# Minibinder design against a quercetin 2,3-dioxygenase cupin domain

The target was the quercetin 2,3-dioxygenase C-terminal cupin domain-containing protein from Pseudonocardiaceae.

Target sequence: MSAGVFHLGEPGEIDPRAVLTGPLSAIRRVRLGAGESVELRAEGVEFSFFVLAGGGTAVTSATEVGLHEGVSVTAPLGTVLTVAAGADGLEYFLVQLDVPDRGGS

Starting binder: SDITIILFQDDDDQSYLFLAMSKKTIKRWAKSWEFLAPNLSPPMQALVQQMEQMLQQAEEASEGDDDDDDEDYYLAFNFPKSLFQ

Co-folded model of the target and the binder:
Amino acid sequence: MSAGVFHLGEPGEIDPRAVLTGPLSAIRRVRLGAGESVELRAEGVEFSFFVLAGGGTAVTSATEVGLHEGVSVTAPLGTVLTVAAGADGLEYFLVQLDVPDRGGS
Amino acid sequence: SDITIILFQDDDDQSYLFLAMSKKTIKRWAKSWEFLAPNLSPPMQALVQQMEQMLQQAEEASEGDDDDDDEDYYLAFNFPKSLFQ
Repeated sequence: MSAGVFHLGEPGEIDPRAVLTGPLSAIRRVRLGAGESVELRAEGVEFSFFVLAGGGTAVTSATEVGLHEGVSVTAPLGTVLTVAAGADGLEYFLVQLDVPDRGGS
Repeated sequence: SDITIILFQDDDDQSYLFLAMSKKTIKRWAKSWEFLAPNLSPPMQALVQQMEQMLQQAEEASEGDDDDDDEDYYLAFNFPKSLFQ
């Protein structure tokens, strides 16, 4: 039995593998200033994030999603996503899960 | 604006993630959930399904959320090790 308690009162990252075995591989709290952007790539992983404050956009080659407080976005394997903060900045909470190898054997 | 995360692995190798947040935050999530695609791998599919169930239950339990009750509510996610074979 193992356990850990963590607090993200400021932007930061937790490595869940320090406590768990399994697919949960990252937990992040991210803050982007006005007009900043980041690229998220779902390579061998998938993401889900939840907007905590501010707003912006999440854009792939095929779609665009408006972001505001309370929006959750889930990016399946293979997604390349640009997250851009609007005029009020953007803060979000993200979990990342590893995707098992296809062959399994 | 603190987010409390509890990670726990029991003696049967079941892994858990608990997130503590206010009831007001839970209700906001329940009304604004968006997805980019439906074809998620099993680990993320399990997380999303558990999230949706918990958010729907929180929304139903918290009608009239103008109460000043700031009590924390825990979202609990289980990741069976079969997802990691």

All structures and binding effects here were computed, not measured.

## The first strand, the central loop and the second helix

Round 1 tried I3Y. The binder's Ile3 had paired backbones with target Leu8 and packed against target Arg29, Leu52 and Phe93. Introducing tyrosine lowered predicted affinity, so the starting design remained the current lead. Tyr3 lost the Phe93 contact, perhaps because its ring fitted that hydrophobic patch poorly.

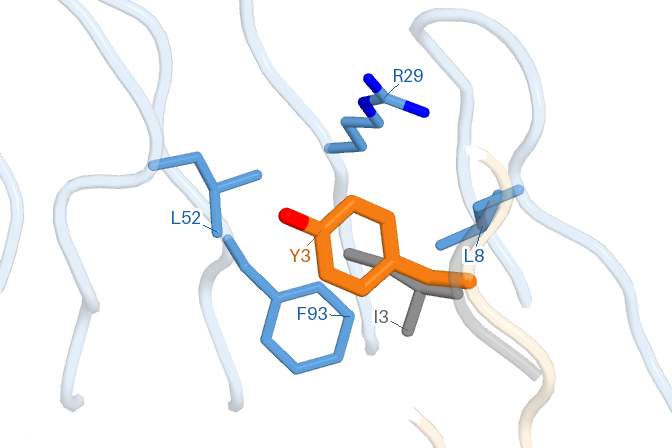
I3Y beside target Leu8, Arg29, Leu52 and Phe93, with the old side chain gray, the new one orange and the target's residues blue. Throughout, dashed lines are the polar contacts of just the one model drawn; the discussion ignores those that don't recur across predictions.

Round 2 combined L36N/L40Y/L47A. Leu36 had touched target Val73, Ala75 and Leu81, Leu40 target Thr74 and Pro76, and Leu47 target Leu97. With these changes, predicted binding came out far weaker. No reliable pose emerged; lost hydrophobic packing was a plausible cause, though no single change could be blamed.

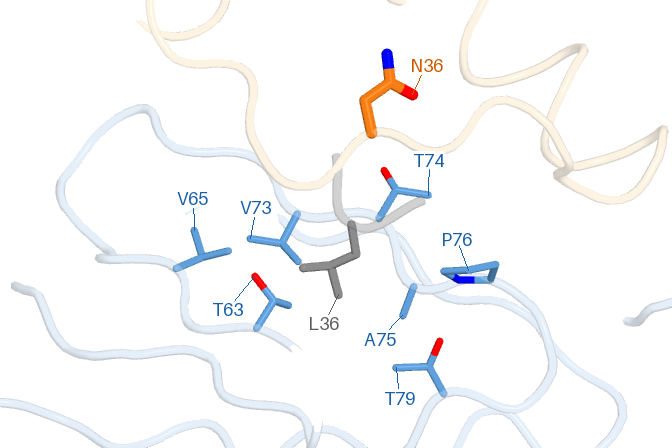
L36N overlaid on the earlier pose, near target Val73, Thr74 and Ala75.

Round 3 tested S1N/L17W/M44R. Ser1's backbone had hydrogen-bonded to target Arg29, Leu17 had touched target Leu24, and Met44 had nestled among target Glu46, Phe47, Ser48, Thr74 and Leu97. The variant was expected to bind far less avidly than the current lead. Its placement was uncertain, and burying arginine's charge was one possible culprit.

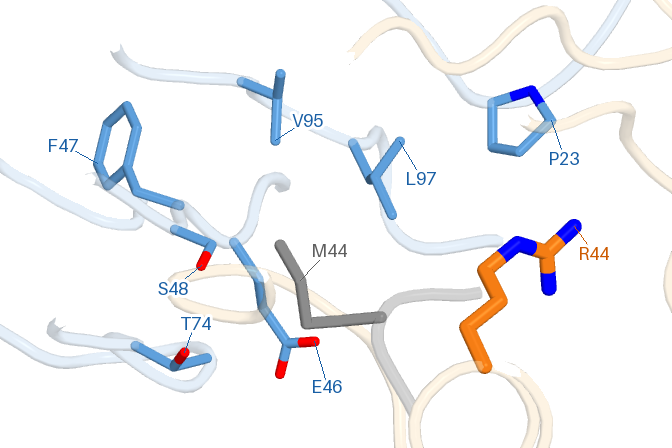
M44R overlaid on the earlier pose, near target Glu46, Phe47 and Leu97.

## Along the N-terminal strand

Round 4 made F8K, replacing a first-strand ring that rested on target Met1. This seemed to leave predicted affinity intact, and the current lead stayed. Lys8 only grazed the target's N-terminus, suggesting that the ring had contributed little.

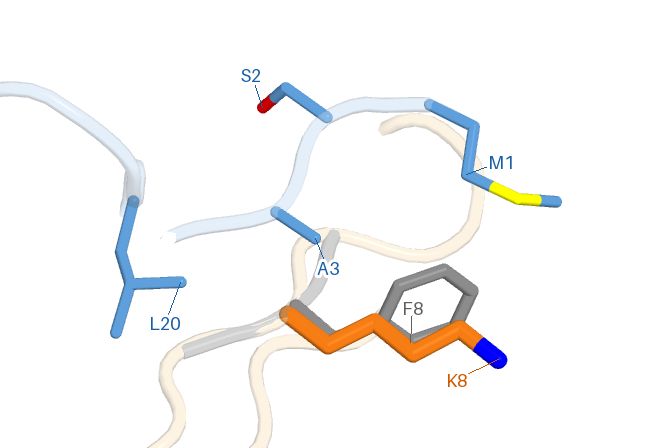
F8K beside target Met1, Ser2, Ala3 and Leu20.

Round 5 brought D2V/Q9S/N39I. Asp2 had hydrogen-bonded to target His7 and Gly9, Gln9 had touched target Leu20 and hydrogen-bonded to target Thr21, and Asn39 had hardly reached the target. Introducing these lowered modelled affinity. Ile39 gained target Pro76, but Val2 only packed and Ser9 kept just its backbone pairing with target Ser2. The missing hydrogen bonds probably outweighed the gain.

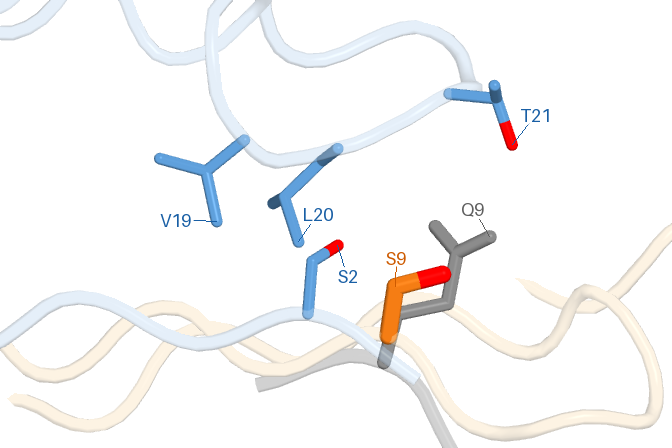
Q9S beside target Ser2, Leu20 and Thr21.

Round 6 was I5H. Ile5 had paired with target Phe6 and packed among target Leu8, Ile14, Ile27 and Phe93. With histidine, computed binding came out far weaker. There was no trustworthy pose, presumably because a polar ring suited this greasy pocket badly.

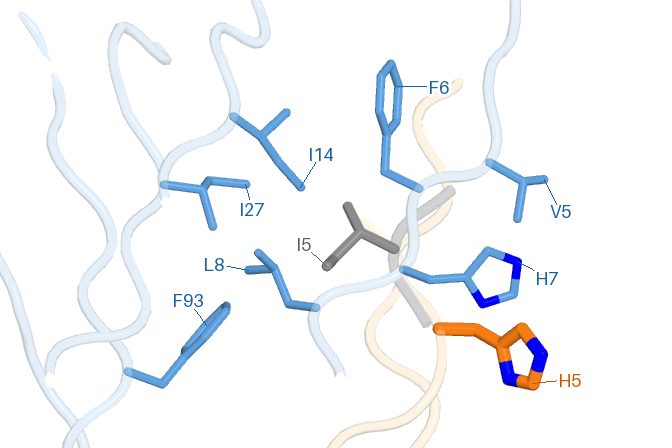
I5H among target Leu8, Ile14, Ile27 and Phe93.

## The two paired strands and their loops

Round 7 tried D2E/S32N/L40Y. Asp2 had bonded to target His7 and Gly9, while the loop residues Ser32 and Leu40 had touched target Val71 and target Thr74 and Pro76, respectively. The variant was predicted to bind more avidly and became the current lead. Glu2 kept the His7 bond, and Asn32 added backbone pairing with target Ser72. Tyr40 spread onto target Glu46 and Ala75 and hydrogen-bonded to the Thr74 backbone. Any of these could have helped, and tyrosine alone seemed unlikely to explain round 2.

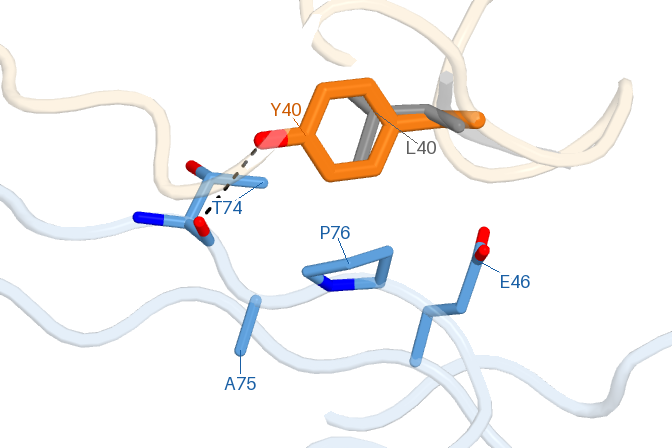
L40Y against target Glu46, Thr74, Ala75 and Pro76.

Round 8 made I5V, in the pocket of target Leu8, Ile14, Ile27 and Phe93. Predicted affinity seemed unchanged, and Ile5 stayed. Valine retained only Ile14 and Phe93 of those four, so staying aliphatic apparently mattered more than filling the pocket.

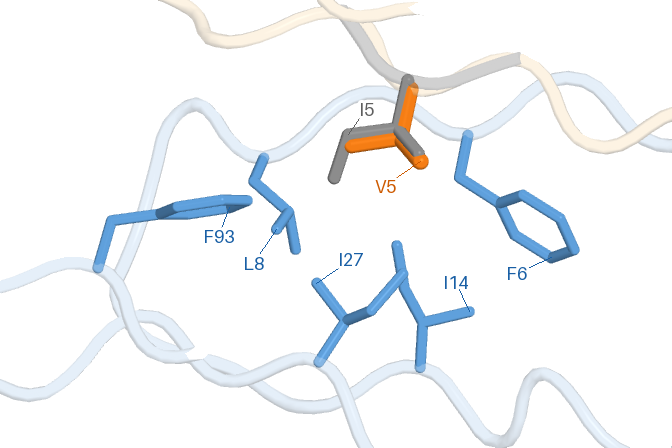
I5V among target Leu8, Ile14, Ile27 and Phe93.

Round 9 combined N32G/L36I/F84L. Asn32 had touched target Val71, Leu36 target Val73, Ala75 and Leu81, and the C-terminal Phe84 target Gly22, Pro23 and Pro100. Introducing the set raised predicted affinity, making it the current lead. Gly32 lost Val71 but still paired with target Ser72. Ile36 traded Leu81 for target Thr63 and Pro76, and Leu84 traded Gly22 for target Asp98. Better packing at either site might have explained the gain.

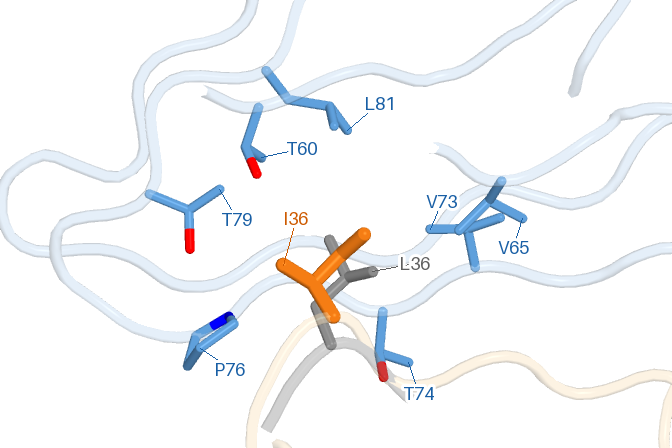
L36I near target Val73, Thr74, Pro76 and Leu81.

Round 10 tested E34L/F35Y/L83Y. On the third strand, Glu34 had touched target Val65 and paired with target Ser72 and Thr74, and Phe35 had rested on Thr74. Leu83 had touched target Pro23. With these changes, modelled binding came out far weaker. Leu34 shifted to target Val71 and lost the Thr74 pairing, while neither tyrosine made firm contact, suggesting that the strand had loosened.

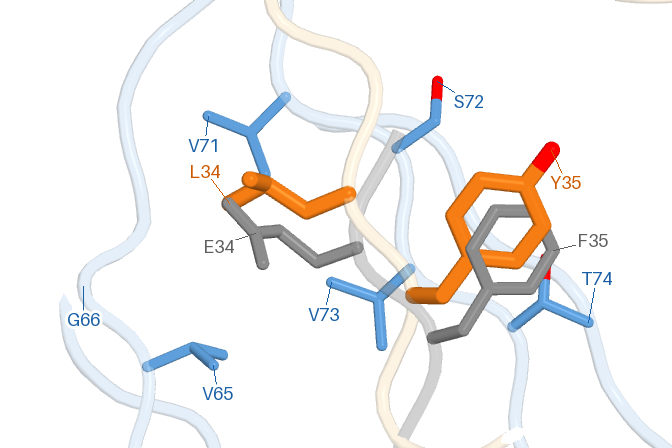
E34L/F35Y along target Val65, Val71, Ser72 and Thr74.

Round 11 brought S1A/I5V/I36Y. Ser1 had bonded to target Arg29, Ile5 had filled its pocket, and Ile36 had paired with target Thr74 and packed around target Val73 and Ala75. The variant was expected to bind less avidly. Ala1 kept the backbone bond and Val5 behaved as before, but Tyr36 made no stable contact. Since I5V alone had been neutral, the bulky tyrosine was the main suspect.

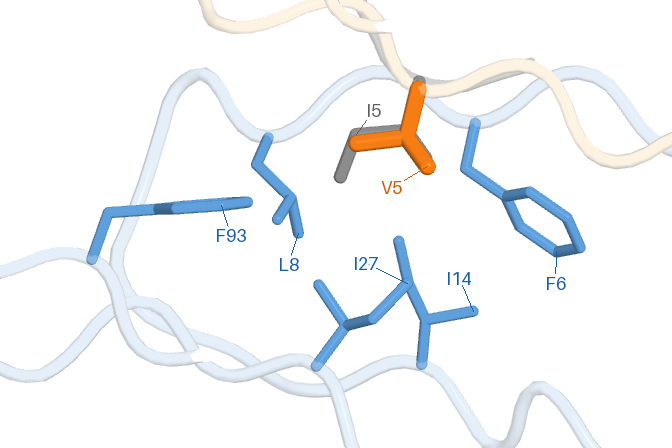
I5V beside target Phe6, Ile14 and Phe93.

Round 12 was L7N. Leu7, on the first strand, had paired with target Gly4 and packed against target Phe6, Pro16, Val19 and Leu20. The change seemed to diminish predicted affinity sharply. No dependable pose was found, probably because an amide could not replace leucine on so nonpolar a surface.

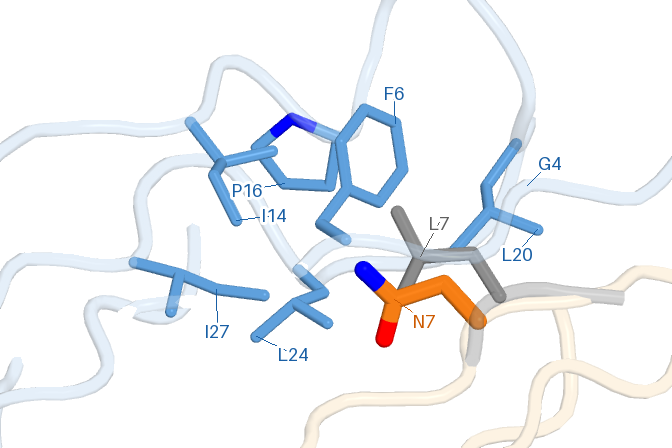
L7N near target Phe6, Pro16 and Leu20.

## Around the third strand and the helices

Round 13 tried E2D/R28K/I36L. Glu2 had bonded to target His7, Arg28 in the first helix had formed a salt bridge with target Glu69, and Ile36 had packed around target Val73. Introducing these kept predicted affinity level, and the current lead stood. Asp2 and Lys28 preserved those polar interactions, and Leu36 reached target Leu81 instead of Thr63 and Pro76. Conserved chemistry likely explained the tie.

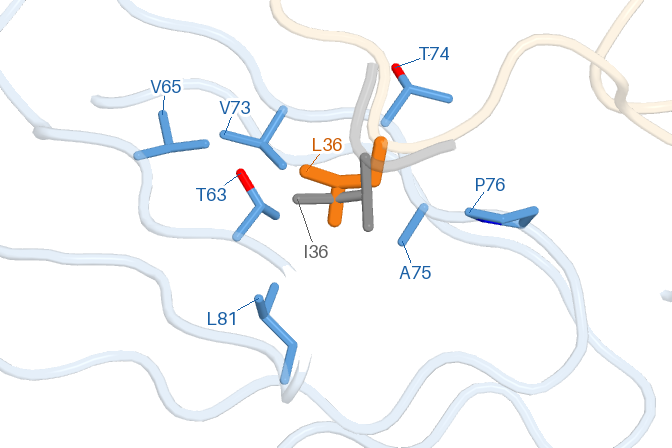
I36L near target Val73, Ala75 and Leu81.

Round 14 made E34V, where glutamate had touched target Val65 and paired with target Ser72 and Thr74. With valine, computed binding came out about equal, and Glu34 stayed. Val34 kept all those contacts, so the charge looked dispensable and the backbone pairing more important.

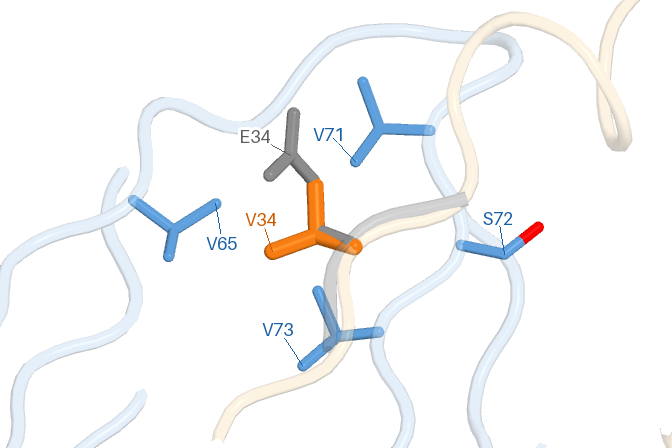
E34V beside target Val65, Ser72 and Val73.

Round 15 tested G32N. Gly32 had offered only backbone pairing with target Ser72. The variant was predicted to bind more avidly and became the current lead. Asn32 kept the pairing and regained target Val71, perhaps also steadying the loop. Round 9's gain therefore probably came from L36I, F84L or both.

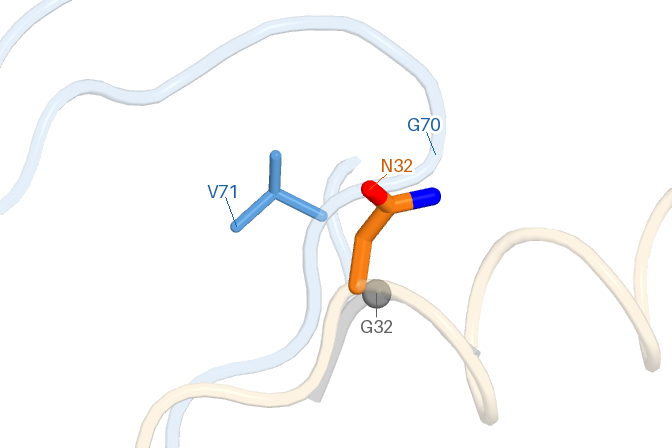
G32N beside target Gly70 and Val71.

Round 16 combined D10I/W33I/I36L. Asp10 had brushed target Met1, Trp33 had packed on target Ser72 and Val73 and hydrogen-bonded to target Thr74, and Ile36 had touched target Val73, Ala75, Pro76 and Leu81. The set seemed to diminish modelled affinity. Ile10 still only brushed Met1, Ile33 scarcely reached Ser72, and Leu36 lost Pro76 and Leu81. Binder Gln9 also let go of target Thr21's side chain. Removing the tryptophan was a plausible cause, though it was not isolated.

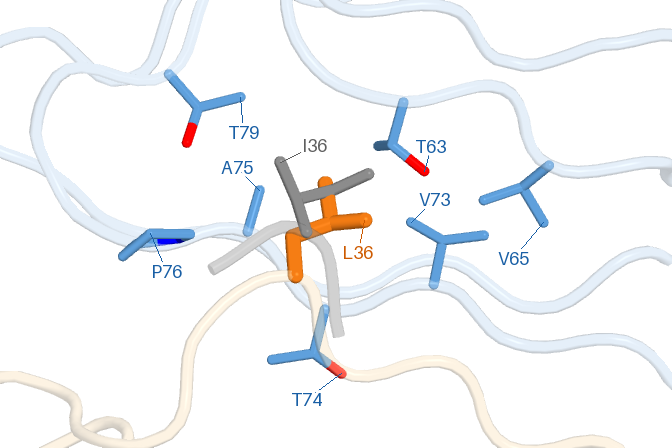
I36L near target Val73, Ala75 and Pro76.

Round 17 brought I5V/L47F/A76K. Ile5 had occupied its pocket, Leu47 in the second helix had touched target Leu97, and Ala76 in the fourth strand had made no lasting contact. Introducing these lowered predicted affinity. Val5 again lost target Leu8 and Ile27, Phe47 added target Ser48, and Lys76 stayed clear of the target. These contacts did not clearly explain the drop.

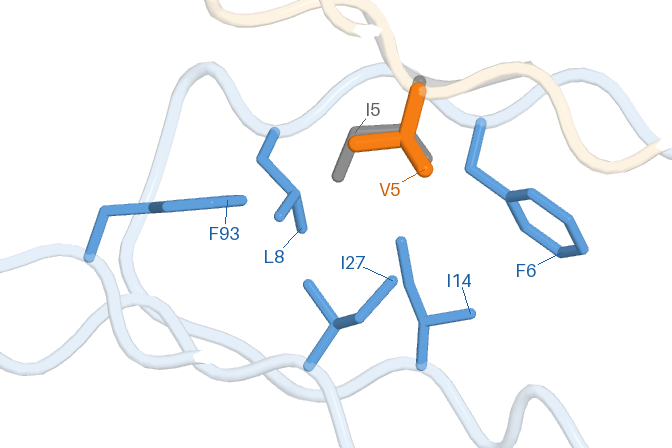
I5V near target Leu8, Ile14, Ile27 and Phe93.

## What the target wants

The best design came from round 15. It carried D2E/S32N/L36I/L40Y/F84L and was predicted to bind far better than the start, with a confidently modelled interface.

Final binder: SEITIILFQDDDDQSYLFLAMSKKTIKRWAKNWEFIAPNYSPPMQALVQQMEQMLQQAEEASEGDDDDDDEDYYLAFNFPKSLLQ

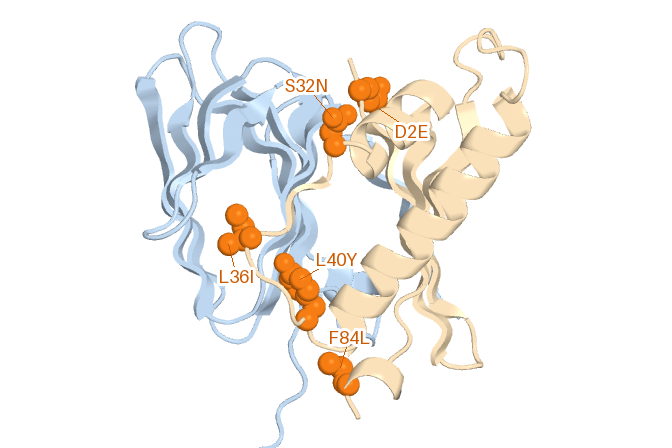
The final complex, with the target pale blue, the binder pale orange and the changed side chains as orange spheres.

The predictions favored two stretches of backbone pairing: the binder's first strand along target Ser2 to Leu8, and binder residues 32 to 36 along target Ser72 to Thr74. The first needed aliphatic side chains, namely Ile3, isoleucine or valine at 5, and Leu7. The second did best with Asn32 and with isoleucine or leucine at 36.

With less certainty, since they changed only in groups, the predictions also favored keeping an acid at binder position 2, Gln9, Trp33, Phe35, Tyr40, Met44, Leu47 and Leu84. Position 8 tolerated lysine, and 34 tolerated valine.

The clearest things to avoid were polar residues at binder positions 5 and 7 and tyrosine at 3. Asparagine or tyrosine at 36 and arginine at 44 were also suspect.